Q: What surface does this nanobody cover on the cell wall-active antibiotic response protein YvqF from Natranaerovirga?

A: It lies across several strands and neighboring loops, where hydrophobic side chains sit among acidic ones and lysines. All structures and binding outcomes here are computed, not measured.

Q: Here is the target, possibly one domain of the protein: MSLKKKGIAFIALSGAGFLIYKVTGKVNKLKNEYEKCFTFTGKEIRYDQEIFNSESVAAAFSAVEIDFTGAELEEDVNILDLYCEFSAISIKVPEDWNIILEGKNKKSAIQNKAINENDYEDGPKLIIKYDIRFSALEIKN

And the starting nanobody, numbered sequentially rather than by an antibody scheme: QVQLVESGGGLVQVGGSLRLSCVVSGSTSWRYFAGWYRQAPGKRREMVADILSEDGLQYAGSVKGRFTISRDNAKKTSYLQMNNVKPEDTGVYYCRLFLKGMYWGQGTQVTVSS

In silico complex, binder last:
Amino acid sequence: MSLKKKGIAFIALSGAGFLIYKVTGKVNKLKNEYEKCFTFTGKEIRYDQEIFNSESVAAAFSAVEIDFTGAELEEDVNILDLYCEFSAISIKVPEDWNIILEGKNKKSAIQNKAINENDYEDGPKLIIKYDIRFSALEIKN
Amino acid sequence: QVQLVESGGGLVQVGGSLRLSCVVSGSTSWRYFAGWYRQAPGKRREMVADILSEDGLQYAGSVKGRFTISRDNAKKTSYLQMNNVKPEDTGVYYCRLFLKGMYWGQGTQVTVSS
């Protein structure tokens, strides 16, 4: 099942000039508050033997895939600050990471399918701080 | 540019108390306030206390019950209250700020002597 299809299906239609104005203002606000901001697009962020230094990501009317399987971590606690509106987000994480989800959900689906094979808390932590609205969020291995 | 300046470090006797401060400057926006990390000589930098969300505080097991993290958003300042300090608390203390991305201060030395 593709989250990109669900994200596209959730994108609301608007022909009104007032709605365009409000969306433009929203996008500008998100660009000021989040390091990466995706709008009306499909995107994949892959960390292939790259250091993840905690980041903020906003998505609006988008489908975004974030792949951490090749990521390197220099700290014990790492943060992904995530804003989603009318979007679908899929996050792939290594099995040895401890995933902590916390945040706000407004009429959105959140599925954590990640399996941590460590029975002990030895692996690094990824805290996904989310504010999701009319969106879908999936975390998997 | 965003800068974090730690202060309040120094020499403290075992069992004593110390309050560290971290002042944020150069910020044009603020969404989340970060925590405190420390590094002893020859060891990895470790989390001491972190403010993870509006409701989420996290402490290292070795400092739980002795240290308290807090913040004053109006002053853009984070505090680490260190009580009943032990020799193993000696190290360089860094504040960490999450603001669109992650920022670190330059550190302040805490030395616990008997």
């Amino acid at each position: 099942m593709s989250l990109k299809k669900k994200g596209i299906a959730f994108i609301a239609l608007s022909g009104a000039g007032f709605l365009i104005y409000k969306v433009t203002g929203k996008v500008n606000k998100l660009k000021n508050e989040y390091e990466k901001c995706f709008t009306f697009t499909g995107k994949e962020i892959r960390y292939d033997q790259e250091i993840f230094n905690s980041e903020s990501v906003a998505a609006a009317f988008s489908a975004v895939e974030i792949d951490f399987t090749g990521a390197e971590l220099e700290e014990d606690v790492n943060i992904l600050d995530l804003y989603c509106e009318f979007s679908a987000i899929s996050i792939k994480v290594p099995e040895d990471w401890n995933i902590i989800l916390e945040g706000k959900n407004k009429k959105s689906a959140i599925q954590n399918k990640a399996i941590n094979e460590n029975d002990y808390e030895d692996g690094p932590k990824l805290i996904i701080k989310y504010d999701i609205r009319f969106s879908a969020l999936e975390i998997k291995n | 540019q965003v800068q974090l300046v730690e202060s309040g470090g120094g020499l403290v006797q075992v069992g004593g108390s110390l309050r560290l401060s971290c002042v944020v400057s150069g910020s044009t926006s603020w969404r989340y306030f970060a925590g405190w990390y420390r590094q002893a000589p020859g060891k990895r930098r470790e989390m001491v206390a972190d403010i993870l969300s509006e409701d989420g505080l996290q402490y290292a097991g070795s400092v739980k019950g002795r240290f308290t993290i807090s913040r004053d958003n109006a002053k853009k300042t984070s505090y680490l209250q260190m009580n009943n300090v032990k020799p193993e608390d000696t190290g360089v203390y860094y504040c960490r700020l999450f603001l669109k991305g992650m920022y670190w201060g330059q550190g302040t030395q805490v030395t616990v002597s008997s």

Does changing Arg31 to Asp in the binder's CDR1 sacrifice binding strength?

A: No, predicted strength improves, and Asp31 is carried forward. Arg31 lay against the target's Glu33 and Tyr34, hydrogen bonding to Tyr34 and forming a salt bridge with Asp81. Aspartate instead pairs with the target's Lys129, while the binder's Lys100 takes over Asp81. Other contacts shift too, but the reversal plausibly gives both target charges a suitable partner.

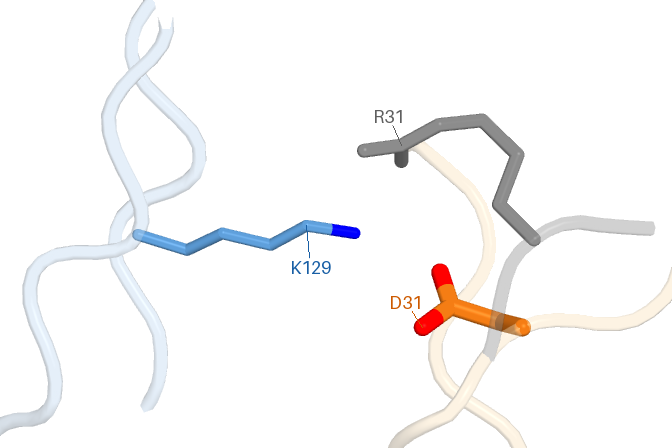
Arg31 to Asp near the target's Lys129, with the old side chain overlaid in gray, the new one in orange and the target residue in blue. Only one of the repeated predictions is pictured each time, with dashes for its possible hydrogen bonds; a bond that most other predictions lack is treated as absent in the text.

Q: Would Phe33 to Arg, also in CDR1, make the binder better?

A: Probably not; it looks far worse, with no reliable binding arrangement predicted. Phe33 rests against the target's Ile79, Glu102 and Lys129. Arginine would put a positive charge beside a hydrophobic side chain and a lysine, a likely mismatch despite the nearby glutamate.

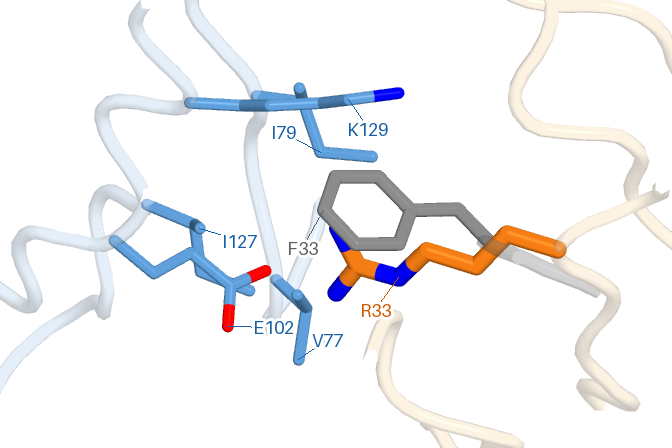
Phe33 to Arg, overlaid on the earlier pose, with the target's Val77, Ile79, Glu102, Ile127 and Lys129.

Q: I'm tempted to drop Gln58 to Tyr, in CDR2, from the panel. Would that mean missing a better binder?

A: No, it is predicted to bind about the same, so Gln58 stays. Glutamine only grazes the target's Lys125, whereas tyrosine leans on the target's Ile100. The new contact brings no evident benefit.

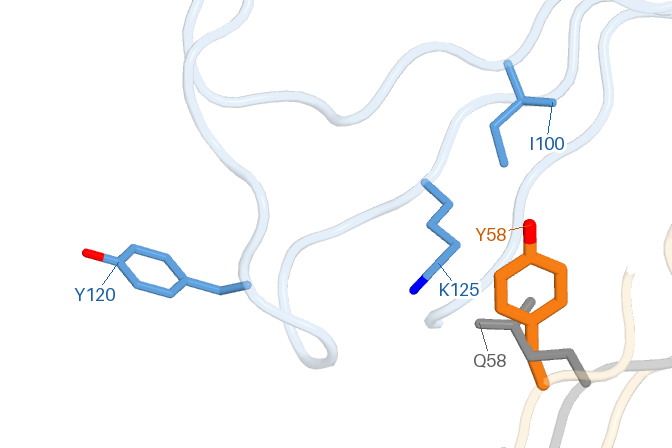
Gln58 to Tyr, with the target's Ile100, Tyr120 and Lys125.

Q: Is the Asp31 to Ser variant a stronger binder than the best design so far?

A: No, it is predicted to be far weaker, and its placement is uncertain. Serine is small and polar but cannot form aspartate's salt bridge with the target's Lys129. This suggests that Asp31 helps through its own charge, beyond simply removing the original arginine.

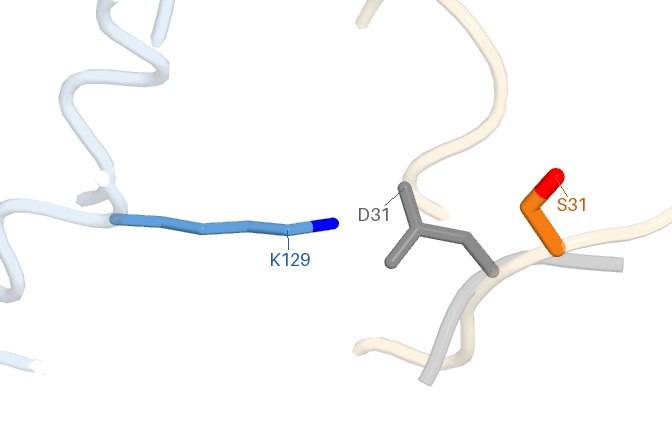
Asp31 to Ser, overlaid on the earlier pose, with the target's Lys129.

Q: Does Gly101 to Asp in CDR3 sacrifice binding strength?

A: Yes, a great deal in the prediction, which finds no convincing fit. Gly101 sits just within reach of the target's Glu35. Aspartate could repel that residue, or disturb a loop shape that depends on glycine's flexibility.

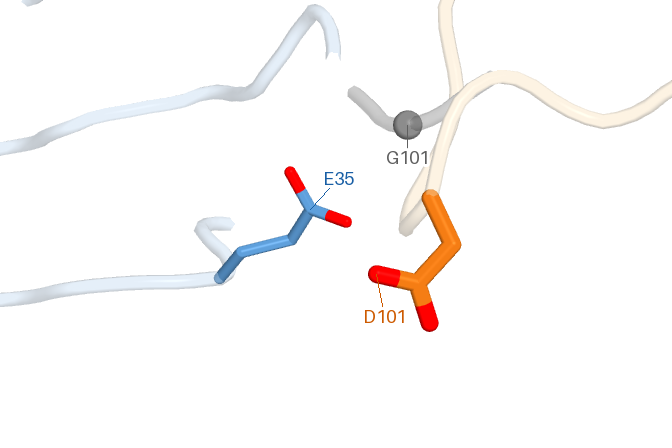
Gly101 to Asp, overlaid on the earlier pose, with the target's Glu35.

Q: Would Arg96 to Met in CDR3 make the binder better?

A: Probably not; predicted binding is far worse, without a dependable pose. Arg96 hydrogen bonds to the backbone of the target's Val77. Methionine is also long and flexible, but its side chain cannot donate that bond, so an anchor is probably lost.

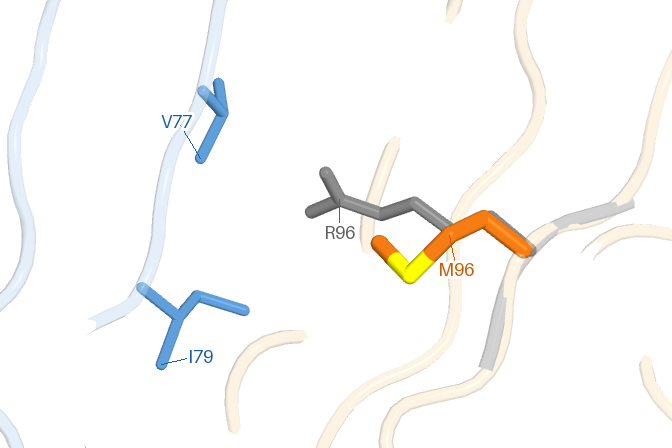
Arg96 to Met, overlaid on the earlier pose, with the target's Val77 and Ile79.

Q: Would leaving out Gln58 to Leu mean missing a better binder?

A: Yes, keep it; it is predicted to bind better and joins Asp31 in the best design so far. Leucine turns glutamine's glancing contact with the target's Lys125 into real packing, presumably along the lysine's hydrocarbon stem. The binder's Lys64 also gains a salt bridge with the target's Glu121, so the benefit may not be entirely local.

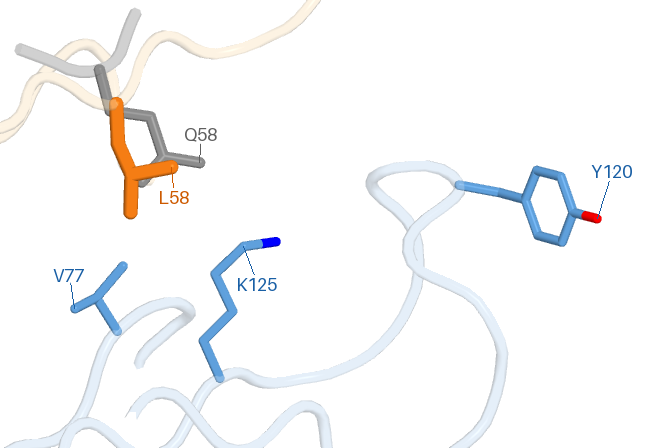
Gln58 to Leu, with the target's Val77, Tyr120 and Lys125.

Q: Is the Phe98 to Leu variant, in CDR3, a stronger binder than the best design so far?

A: No, it is computed to be far weaker, with no trustworthy pose. Phe98 spreads over the target's Ser54, Glu55, Ile79 and Asp81. Leucine remains hydrophobic, but probably cannot cover that stretch as a broad, flat ring does.

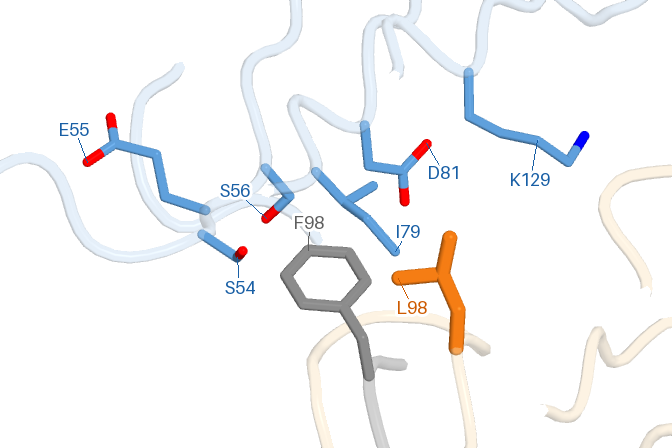
Phe98 to Leu, with the target's Ser54, Glu55, Ser56, Ile79, Asp81 and Lys129.

Q: Does Leu58 to Val sacrifice binding strength?

A: Yes, predicted strength falls sharply, so Leu58 stays. The shorter valine leaves the target's Lys125 for Val77 and Ile127, and the whole binder shifts. Its Asp50 replaces Asp31 as partner to the target's Lys129, and its Phe33 loses the target's Ile79 and Ile127. Together with the tyrosine result, this suggests that length and shape matter more than hydrophobicity alone.

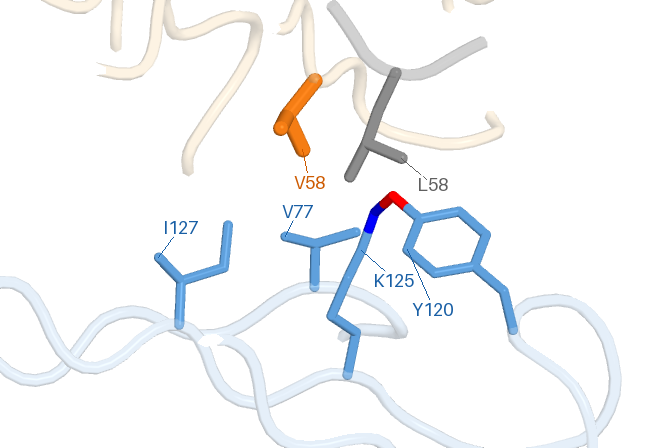
Leu58 to Val, with the target's Val77, Tyr120, Lys125 and Ile127.

Q: Would Ser53 to His in CDR2 make the binder better?

A: Probably not; it looks far worse, and the prediction cannot settle on a placement. Ser53 hydrogen bonds to the target's Glu102 through both backbone and side chain. Histidine can form hydrogen bonds too, but its bulk probably spoils this close fit.

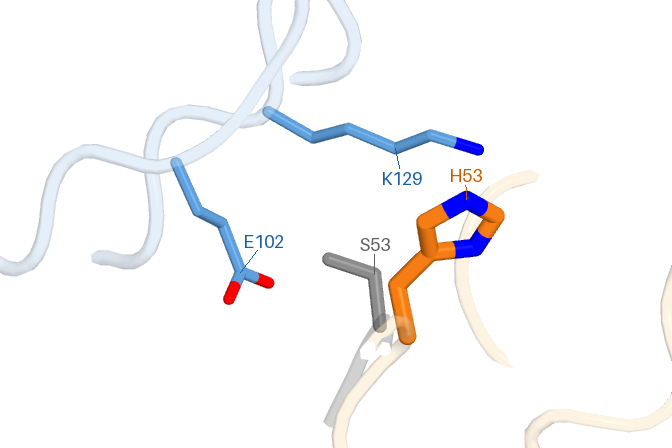
Ser53 to His, overlaid on the earlier pose, with the target's Glu102 and Lys129.

Q: I'm tempted to drop Asp50 to Met, in CDR2. Would I miss a better binder?

A: No, drop it; predicted binding declines. Asp50 only brushes the target's Val77, while methionine settles against Ile79. However, the binder's Asp31 switches from the target's Lys129 to Lys104, its Arg96 replaces Arg45 at the target's Glu75, and its Met47 loses a backbone hydrogen bond to the target's Asp76. The added packing apparently does not repay these rearrangements.

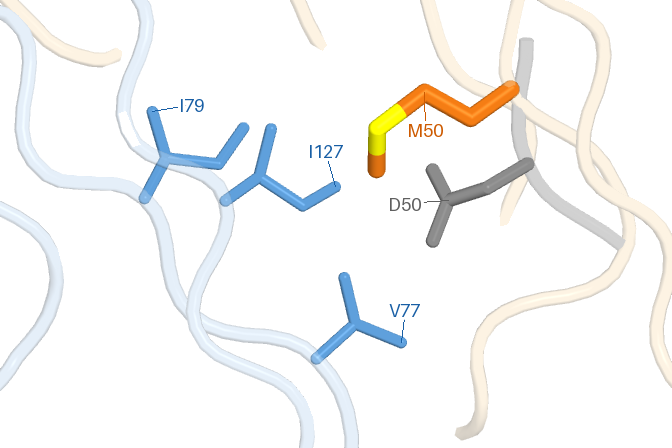
Asp50 to Met, with the target's Val77, Ile79 and Ile127.

Q: Is the Met102 to Leu variant, in CDR3, a stronger binder than the best design so far?

A: Yes, it is predicted to be stronger, and Leu102 is kept. Methionine hardly reaches the target's Ser54, whereas leucine sits against it. The branched, less flexible side chain may fill this edge of the interface more snugly.

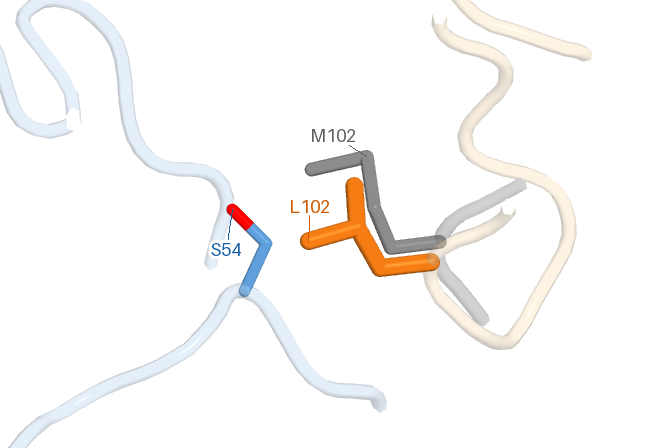
Met102 to Leu, with the target's Ser54.

Q: Does Lys100 to Arg in CDR3 sacrifice binding strength?

A: No, predicted strength is about preserved, and with no gain Lys100 stays. Both residues form a salt bridge with the target's Asp81, contact Tyr34 and Ser56, and sit near the like charge of Lys129. Arginine adds a hydrogen bond to the target's Tyr34 but loses contact with Glu33. The shared positive charge seems to be what counts.

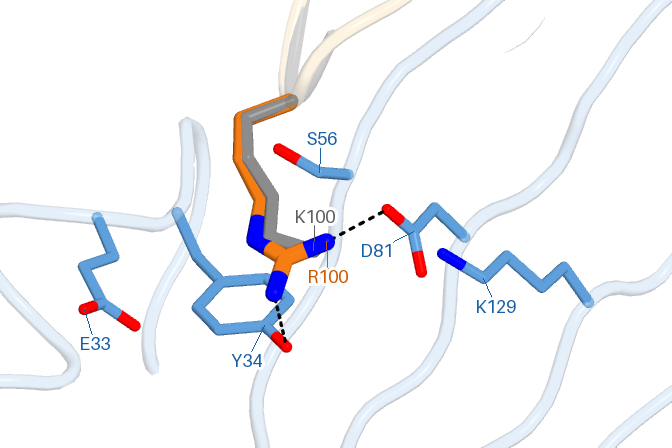
Lys100 to Arg, with the target's Glu33, Tyr34, Ser56, Asp81 and Lys129.

Q: Would Phe33 to Ser make the binder better?

A: Probably not; predicted binding is worse. Phenylalanine covers the target's Ile79 and Lys129, while serine scarcely reaches Ile79. The binder's Leu58 gains contact with the target's Val77, but that apparently cannot offset leaving a hydrophobic patch poorly covered.

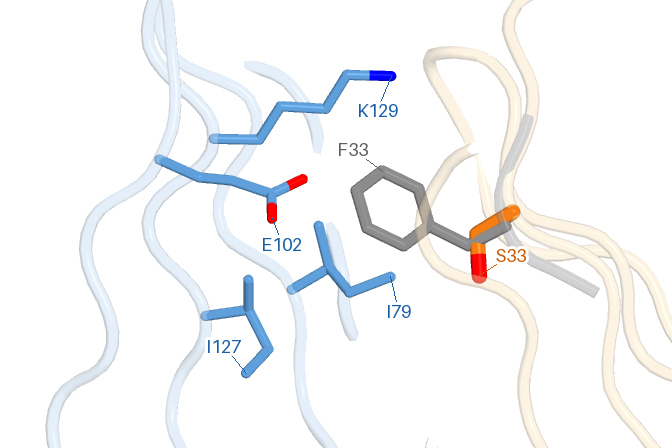
Phe33 to Ser, with the target's Ile79, Glu102, Ile127 and Lys129.

Q: And if I skip Phe33 to Ile, do I miss a better binder?

A: Yes; it is predicted to bind better and is carried forward. Isoleucine keeps the contact with the target's Ile79 and trades Lys129 for Ile127. The binder's Leu52 and Glu54 also gain packing and a backbone hydrogen bond, respectively, with the target's Glu102. A compact hydrophobic side chain seems to suit the two isoleucines, and may let CDR2 settle closer.

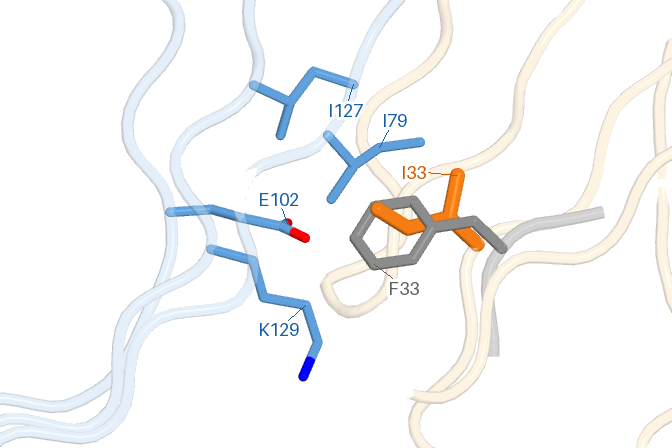
Phe33 to Ile, with the target's Ile79, Glu102, Ile127 and Lys129.

Q: Which design is best overall?

A: The one combining Arg31 to Asp, Phe33 to Ile, Gln58 to Leu and Met102 to Leu. It is predicted to bind far better than the start, with a confidently modelled interface.

Its sequence is: QVQLVESGGGLVQVGGSLRLSCVVSGSTSWDYIAGWYRQAPGKRREMVADILSEDGLLYAGSVKGRFTISRDNAKKTSYLQMNNVKPEDTGVYYCRLFLKGLYWGQGTQVTVSS

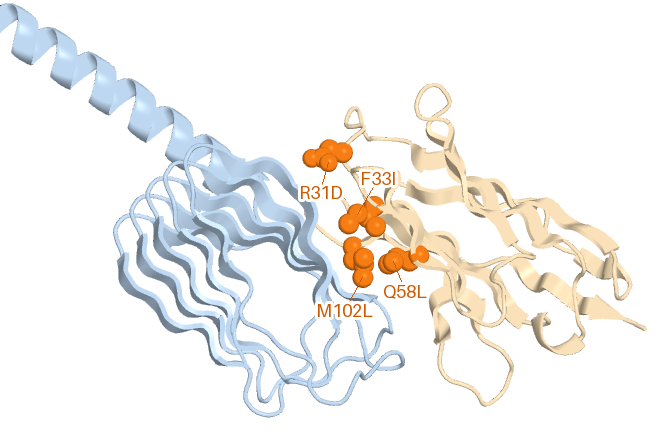
The final complex, with the target in pale blue, the binder in pale orange and the substituted side chains as orange spheres.

Q: What does this target want from a binder?

A: The predictions favor hydrophobic side chains of the right shape: Ile33 over the target's Ile79 and Ile127, Phe98 across its Ser54, Glu55, Ile79 and Asp81, and Leu102 at its Ser54. Leucine is also favored at binder position 58, where it ends up against the target's Ile100.

Around these, they favor matched polar partners: Asp31 for the target's Lys129, lysine or arginine at binder position 100 for its Asp81, Arg96 for its Val77 backbone and a small Ser53 for its Glu102. The framework's Arg44 and Arg45, never varied, pair with the target's Asp76 and Glu75.

On the binder, the predictions argue against arginine or serine at 33, smaller side chains at 58 and 98, bulk at 53, an acid at 101, and removing the charge at 31 or 96. They also disfavor added packing that comes with disrupted polar contacts, as methionine at 50 does.